The binder covered a surface of glutathione S-transferase where loops and helices meet. The loops offered an exposed phenylalanine, small nonpolar side chains and accessible backbone groups, while the helices added prolines and aromatic rings, with charged residues scattered among them.

Target sequence: MTPAQTSAQVSLIGADYSVYSRIARIALNLKGVTFDFVPLDVFAADGPEKARLAGHPFGKIPILRHGKRVVFETLAIARYIDQAFEGPLLQPENPADRARMNQIVAIVDTQVYPVLVWGLHVPKSEGHNPEPGMIDKGGSILSVLDDLAGKPWLCGTQPSLADAYLAASMEYILDSAVGDLFPQHAPRLWNWWQHAQRSLHVS

Starting minibinder, 71 residues: MPPFESEEEFERSFAEFEQEYRKWLREQGLSDEVIDEAVEYARRVYRENPGAERRIRRRAYFLSEFLGRGR

Structure prediction before any mutation:
């Protein structure tokens, strides 16, 4: 009862620039959940301490508060959002489609975030070239995701956590050394992005 | 245009930043070896732009997240 009560206050503690905060926000929006966004800059000197005081034992964001419940770790947050609130399911029920969703989620965590966001976007944002081979590696990751992509959404006819995860990184991917090559590496993802950007309200 | 008038001014300013930064890095759970590398990166960036503290911490936050995700 308590996790499903929509009358309990929902707060998302995070930052507009944070990929993982954006994932949680997209999931909340897809479920139609009203929530307060509480800004927390983890890059400030006191940011990690504030995050620990807010309930993240490792001093990170995002953090979801739902009444007295505190949830941290983005995938745990996203799955809690899907299960605790009414609205469209964000996780396919059949094993094959859920496996595809989980593959894309894992690729975002293990490949997109370290390579495309930190290995390609961040150096460009700082006026630096990426390390050798990083552009080719980024292109390969995009090609793999393109092969996995369904339509109109990544795992079929409805958006899932796969869409929330990848969409949250797209702004950074496109503003990176691989960004101009995106349609060449990933034409299906490019078509997906054209409608997903509007539909998911990616900031 | 250099942000510091002398090497002595730079070293004094960076030493104050470094002391707090090392504490902050330990609170992120980074190993001593990773901390030393992060401090050397910070030294290079801080010398050219002492206002880049946020950029320095941003990189370190990424390292702690990246290592925590099983790489």
């Amino acid at each position: 009862m308590t996790p499903a009560q929509t009358s309990a206050q929902v707060s998302l503690i995070g930052a507009d620039y944070s990929v993982y905060s954006r994932i949680a926000r997209i999931a909340l929006n897809l479920k139609g959940v009203t929530f307060d966004f509480v800004p927390l800059d983890v890059f400030a000197a006191d940011g990690p301490e504030k995050a620990r005081l807010a309930g993240h034992p490792f001093g990170k964001i995002p953090i979801l508060r739902h009444g007295k419940r505190v949830v941290f770790e983005t995938l745990a947050i996203a799955r809690y959002i899907d299960q605790a609130f009414e609205g469209p399911l964000l996780q396919p029920e059949n094993p094959a489609d859920r496996a595809r969703m989980n593959q894309i989620v894992a690729i975002v965590d293990t490949q997109v975030y370290p390579v495309l966001v930190w290995g390609l976007h961040v150096p460009k944002s700082e006026g630096h070239n990426p390390e050798p081979g990083m552009i080719d590696k980024g292109g390969s990751i995009l090609s793999v995701l393109d092969d996995l992509a369904g339509k109109p959404w990544l795992c079929g006819t409805q958006p899932s956590l796969a869409d929330a995860y990848l969409a949250a990184s797209m702004e950074y991917i496109l503003d990176s050394a691989v960004g101009d090559l995106f349609p060449q590496h990933a034409p299906r993802l490019w078509n997906w992005w054209q409608h997903a950007q509007r539909s998911l309200h990616v900031s | 245009m250099p942000p510091f008038e002398s090497e002595e001014e730079f070293e004094r300013s960076f030493a104050e930043f470094e002391q707090e930064y090392r504490k902050w890095l330990r609170e992120q759970g980074l190993s001593d070896e990773v901390i030393d590398e992060a401090v050397e990166y910070a030294r290079r960036v801080y010398r050219e732009n002492p206002g880049a503290e946020r950029r320095i911490r941003r990189r370190a936050y990424f390292l702690s997240e990246f290592l925590g995700r099983g790489r």

Every gain, loss or lack of change described here was estimated by computation rather than measured, as were the structures.

Most of the starting interface came from the binder's helix 3, where R54, R57, R58 and Y61 gathered around target F43, and F62 lay against target Y113, P114 and W118. From helix 1, binder W24 and Q28 rested on target P48. Each step was made from the best design so far, called the parent, and compared with it.

Step 1, R58N in helix 3, reduced predicted binding. The arginine had lain against target F43 and W118 while forming a salt bridge with target E126. Short, neutral asparagine probably could not do both jobs, though the variant could not be placed reliably on the target.

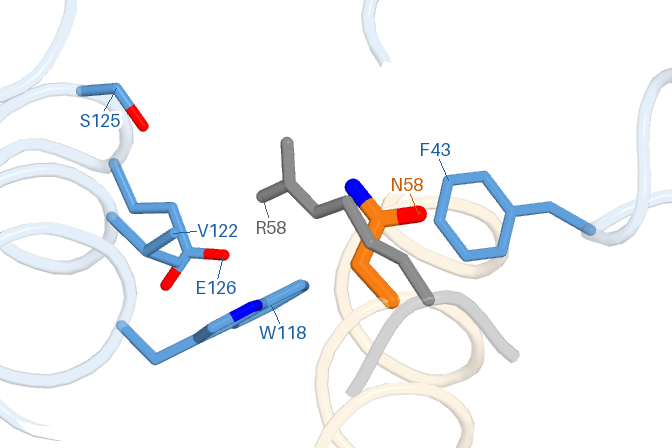
R58N near target F43, W118 and E126, with the old side chain in gray, the new one in orange and target residues in blue. Only one of the repeated predictions is pictured each time, with dashes for its possible hydrogen bonds; the text follows the consensus of the predictions, so the two can differ.

Step 2, Y61F in helix 3, gave a poorer predicted binder. The tyrosine had contacted target V42, F43 and K60 and hydrogen-bonded to the backbone of target I61. Phenylalanine keeps the ring but lacks the hydroxyl, which suggests that this bond mattered. No trustworthy model of the new complex emerged to confirm it.

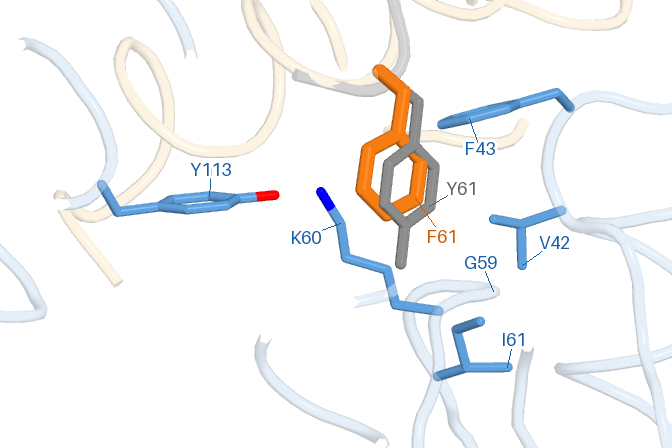
Y61F beside target V42, F43, K60 and I61.

With R58F in step 3, predicted binding was reduced, and the binding geometry became uncertain. A ring might seem a natural partner for target F43 and W118, but it offers no charge to target E126, a plausible reason for the decline.

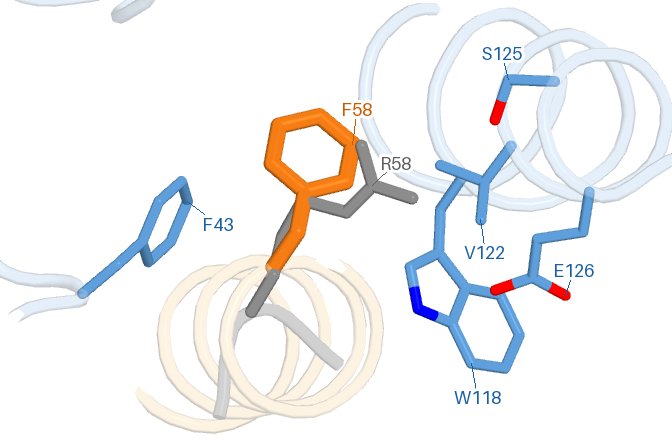
R58F with target F43, W118 and E126.

Step 4, E20I in helix 1, left predicted binding essentially unchanged, so the parent stayed. The glutamate had only grazed target A45, and the isoleucine found no lasting partner, leaving apparently little to gain or lose.

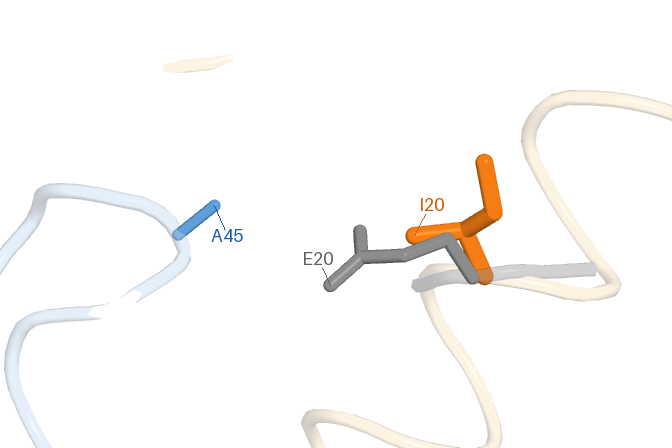
E20I next to target A45.

The R58L variant of step 5 was a poorer predicted binder. Its position on the target was unresolved, but leucine can mimic only the hydrocarbon part of arginine, so the missing salt bridge to target E126 was again a likely cost.

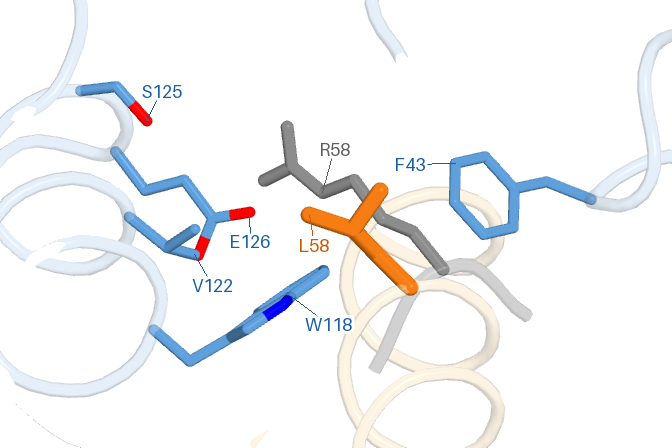
R58L alongside target F43, W118 and E126.

Step 6 combined Q28F/R54E, and predicted binding was reduced. Binder Q28 had touched target P48, while R54 had paired with target D41 and leaned on F43. Glutamate could repel that aspartate, and phenylalanine could crowd the proline. With both changed together and no dependable structure, neither can be singled out.

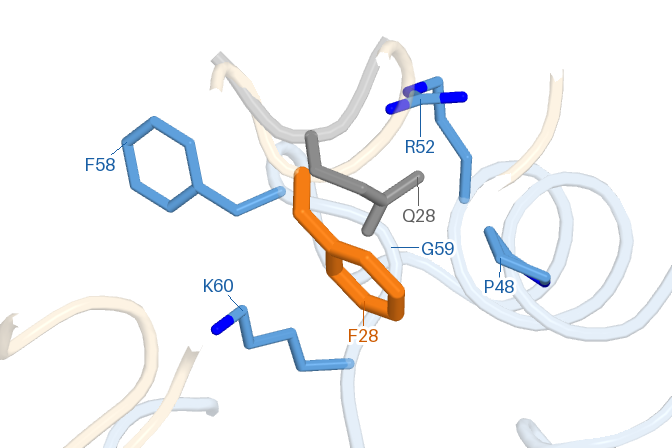
Q28F among target P48, R52, F58 and K60.

F62D, in step 7, lowered predicted binding. This helix 3 phenylalanine had covered target Y113, P114 and W118. A small, charged aspartate would presumably be costly to bury against those rings, although its actual placement remained unclear.

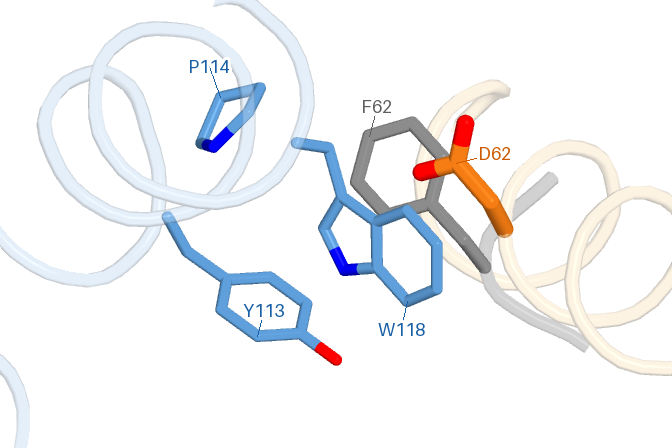
F62D facing target Y113, P114 and W118.

Predicted binding was about the same after R69N in step 8, and the substitution was not kept. In the binder's C-terminal loop, arginine had rested on target Y20, whereas asparagine only brushed target F58 and E73. The original contact seems to have been dispensable.

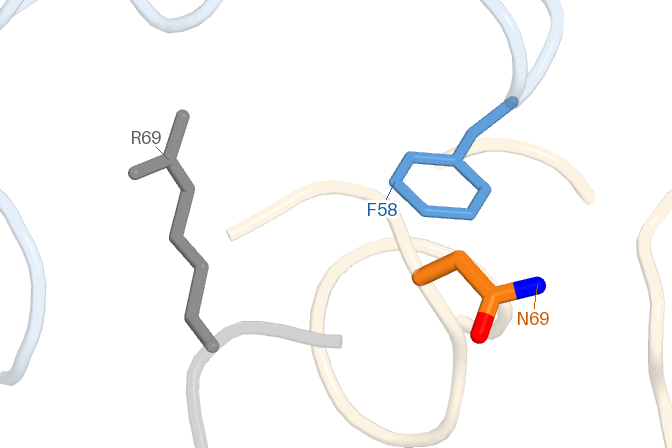
R69N near target F58, with the old binder laid onto the new pose.

Step 9, R58Y, produced a poorer predicted binder, with no well-defined complex. Even a ring bearing a polar hydroxyl did not replace arginine. Asparagine, phenylalanine, leucine and tyrosine all lack its positive charge, consistent with a need to reach target E126 while lying across F43 and W118.

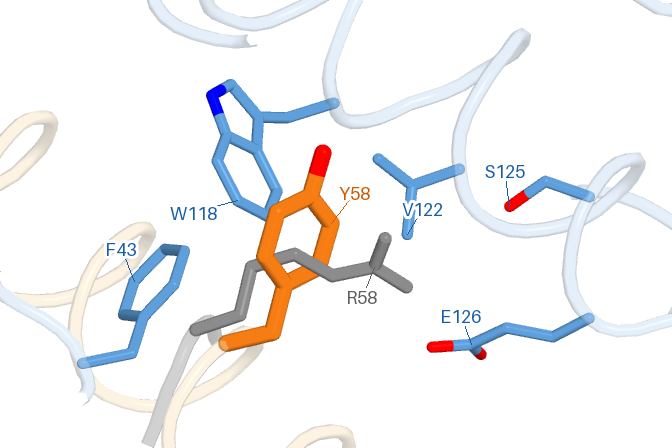
R58Y shown with target F43, W118 and E126.

In step 10, Q28I in helix 1 improved predicted binding and became part of the parent. Like the glutamine, isoleucine sat against target P48, and nearby binder W24 gained a hydrogen bond to the backbone of target A44. A branched hydrocarbon may suit the proline ring better than an amide does, perhaps also adjusting how the helix sits.

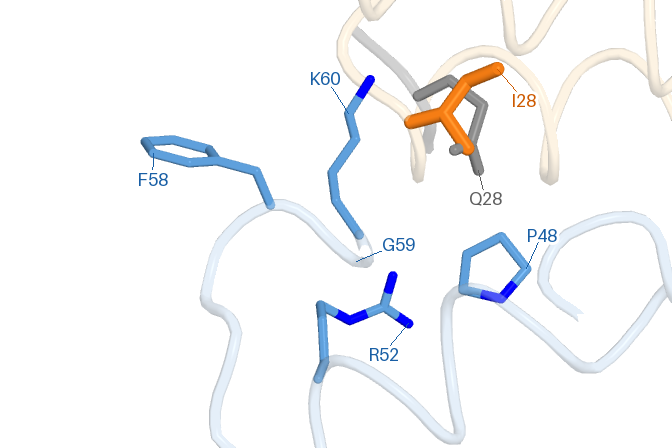
Q28I among target P48, R52, F58 and K60.

Step 11, E53Y in helix 3, sharply reduced predicted binding. The glutamate had made no persistent contact with the target, and the variant had no reliable bound arrangement, so the contacts do not explain this result.

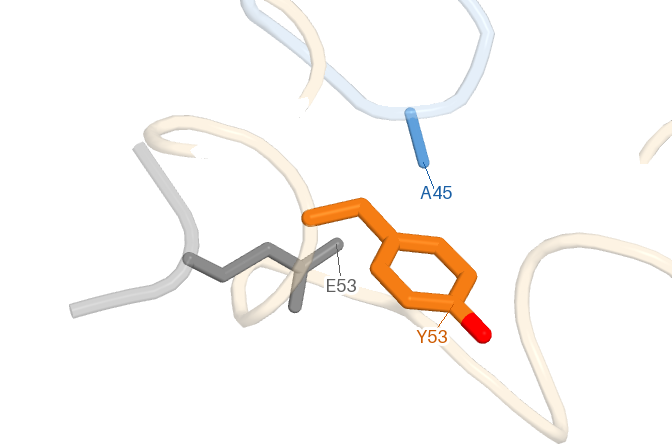
E53Y near target A45.

R54P made a far poorer predicted binder in step 12. It removed the side chain that had formed a salt bridge with target D41 and touched F43. Proline also lacks a backbone NH and may have distorted helix 3, although the modelled complex was too uncertain to show this.

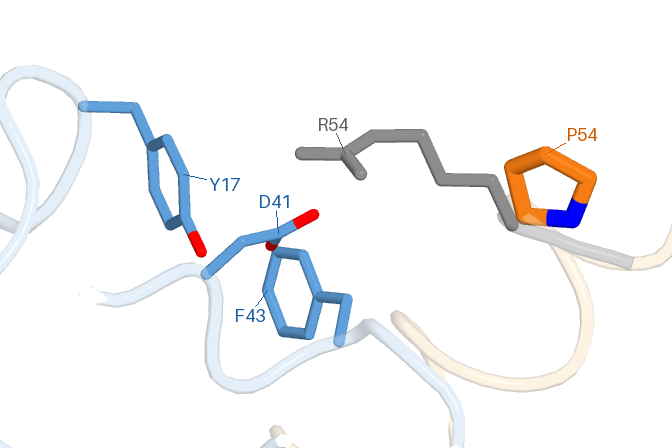
R54P with target Y17, D41 and F43.

In step 13, Y61Q greatly reduced predicted binding and left no convincing placement. Glutamine can form hydrogen bonds, but it probably lacked both the reach to the backbone of target I61 and the broad face that tyrosine had presented to target V42, F43 and K60.

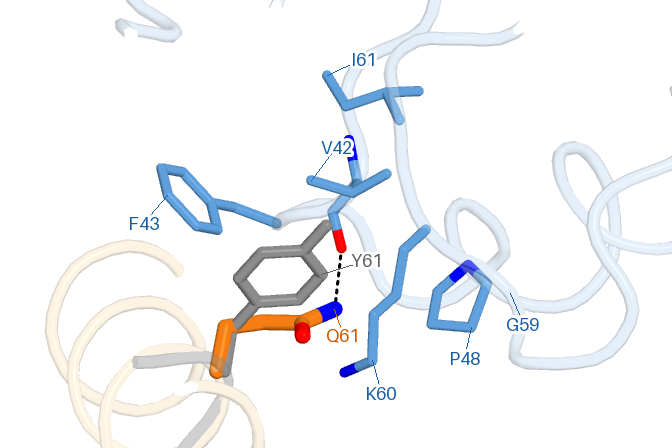
Y61Q beside target V42, F43, K60 and I61.

Step 14, Y41K/F66A, gave a far better predicted binder, and both substitutions were carried forward. Binder position 41, in helix 2, had no sustained target contact before or after. In helix 3, F66 had pressed on target P114, which alanine only skimmed. Elsewhere, binder I28 gained contact with target K60, and binder R57 gained a hydrogen bond to the backbone of target F43 and contact with A44. Binder R55 lost its salt bridge to target E126. Removing a bulky ring may have let the binder settle closer to the target loops, or the lysine may have acted through the binder's own fold. Neither substitution was tested alone.

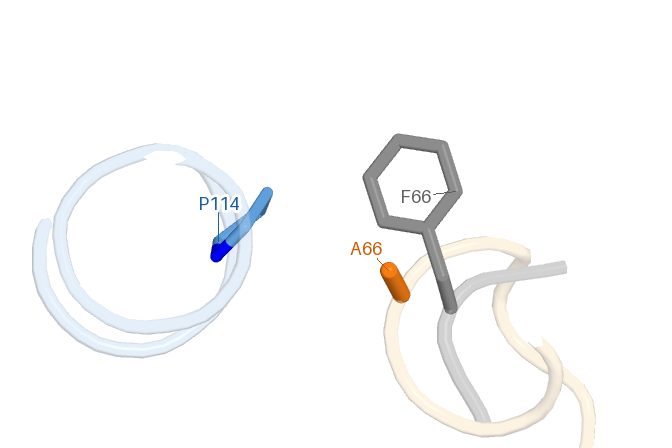
F66A next to target P114.

Predicted binding improved with E27L in step 15, making this variant the parent. The helix 1 glutamate had hydrogen-bonded to the backbone of target E49. Leucine instead nestled against target P48, E49 and R52, and its own backbone hydrogen-bonded to R52. The likely benefit was covering the proline and the hydrocarbon portions of those charged side chains, perhaps helped by removing a negative charge near target E49.

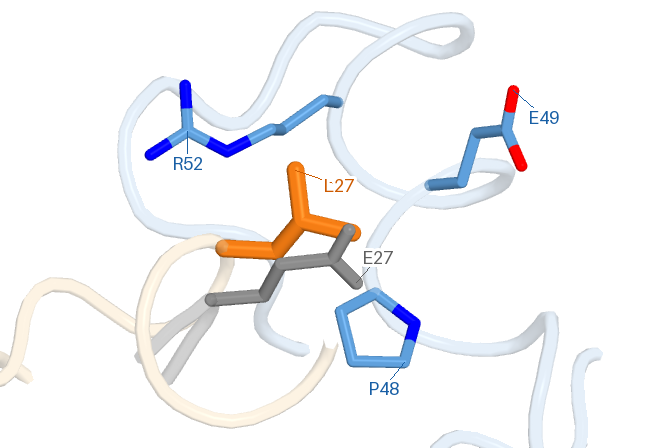
E27L with target P48, E49 and R52.

Step 16, I28M/Y61K, was a much poorer predicted binder. Methionine did not maintain the isoleucine's contacts with target P48 and K60. Lysine lay against target F43 and W118, without the tyrosine's hydrogen bond to target I61. The wider interface shifted too: binder S64 lost its bond to target K60, binder F62 and E65 lost packing and a hydrogen bond, respectively, with target Y113, and binder R71 approached the like charge of target K60. New contacts, including a bond from binder W24 to the backbone of target V42, apparently did not compensate. The earlier variants at position 61 make the lysine a suspect, but the methionine may have contributed.

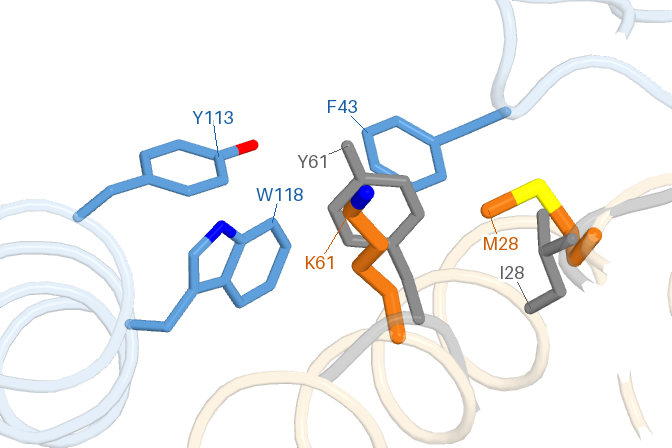
I28M/Y61K with target F43, Y113 and W118, the old binder laid onto the new pose.

With R59M/R71Y in step 17, predicted binding was roughly unchanged, and the parent was retained. In helix 3, methionine gave up the salt bridge from R59 to target E126, but binder R55 formed one instead. At the C terminus, R71 had contacted target Y20, E73, T74 and D109. Of these, tyrosine kept only D109, including the hydrogen bond to its backbone, and it added contact with target T110. Binder R69 took up target Y20 while losing its backbone bond to target K60. These exchanges may have roughly cancelled out.

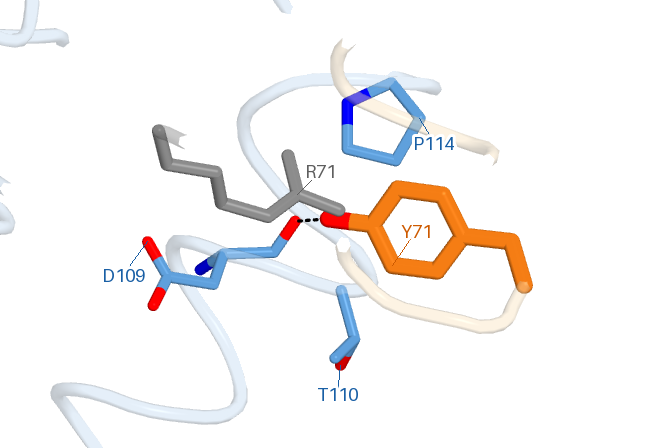
R71Y near target D109, T110 and P114, with the old binder laid onto the new pose.

The highest-ranked variant was that of step 15, carrying E27L/Q28I/Y41K/F66A. It was a far better predicted binder than the start, and its interface was modelled with confidence.

Final sequence: MPPFESEEEFERSFAEFEQEYRKWLRLIGLSDEVIDEAVEKARRVYRENPGAERRIRRRAYFLSEALGRGR

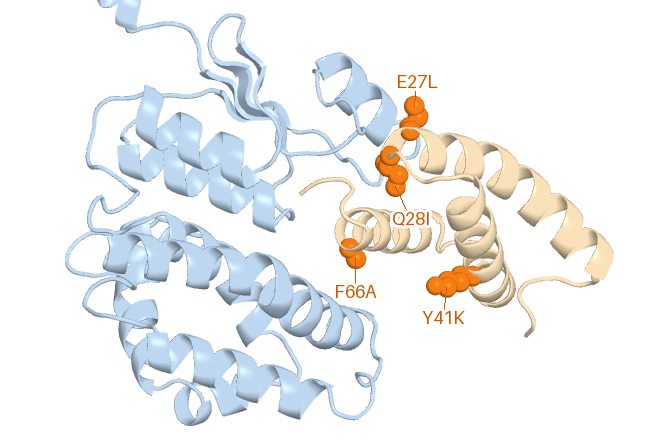
The whole final complex, with the target in pale blue, the binder in pale orange and the side chains that differ from the start as orange spheres.

For this target, the predictions favored a helix that surrounds target F43 and makes specific polar contacts around it. Binder position 58 preferred arginine, able to span target F43 and W118 and pair with E126, over every neutral replacement tried. Position 61 preferred tyrosine, with a ring for packing and a hydroxyl for the backbone of target I61. Binder F62 on the target's Y113, P114 and W118 patch and binder R54 beside target D41 also looked worth keeping, though only drastic replacements were tried. On helix 1, the predictions favored aliphatic side chains at 27 and 28, joining W24 around target P48. Alanine at 66 and lysine at 41 were supported only as a pair, while positions 20 and 69, and 59 together with 71, tolerated the changes tried. The predictions argued against removing the charge at 58, losing the ring or hydroxyl at 61, and placing an acid at 62, proline at 54 or, for unexplained reasons, tyrosine at 53.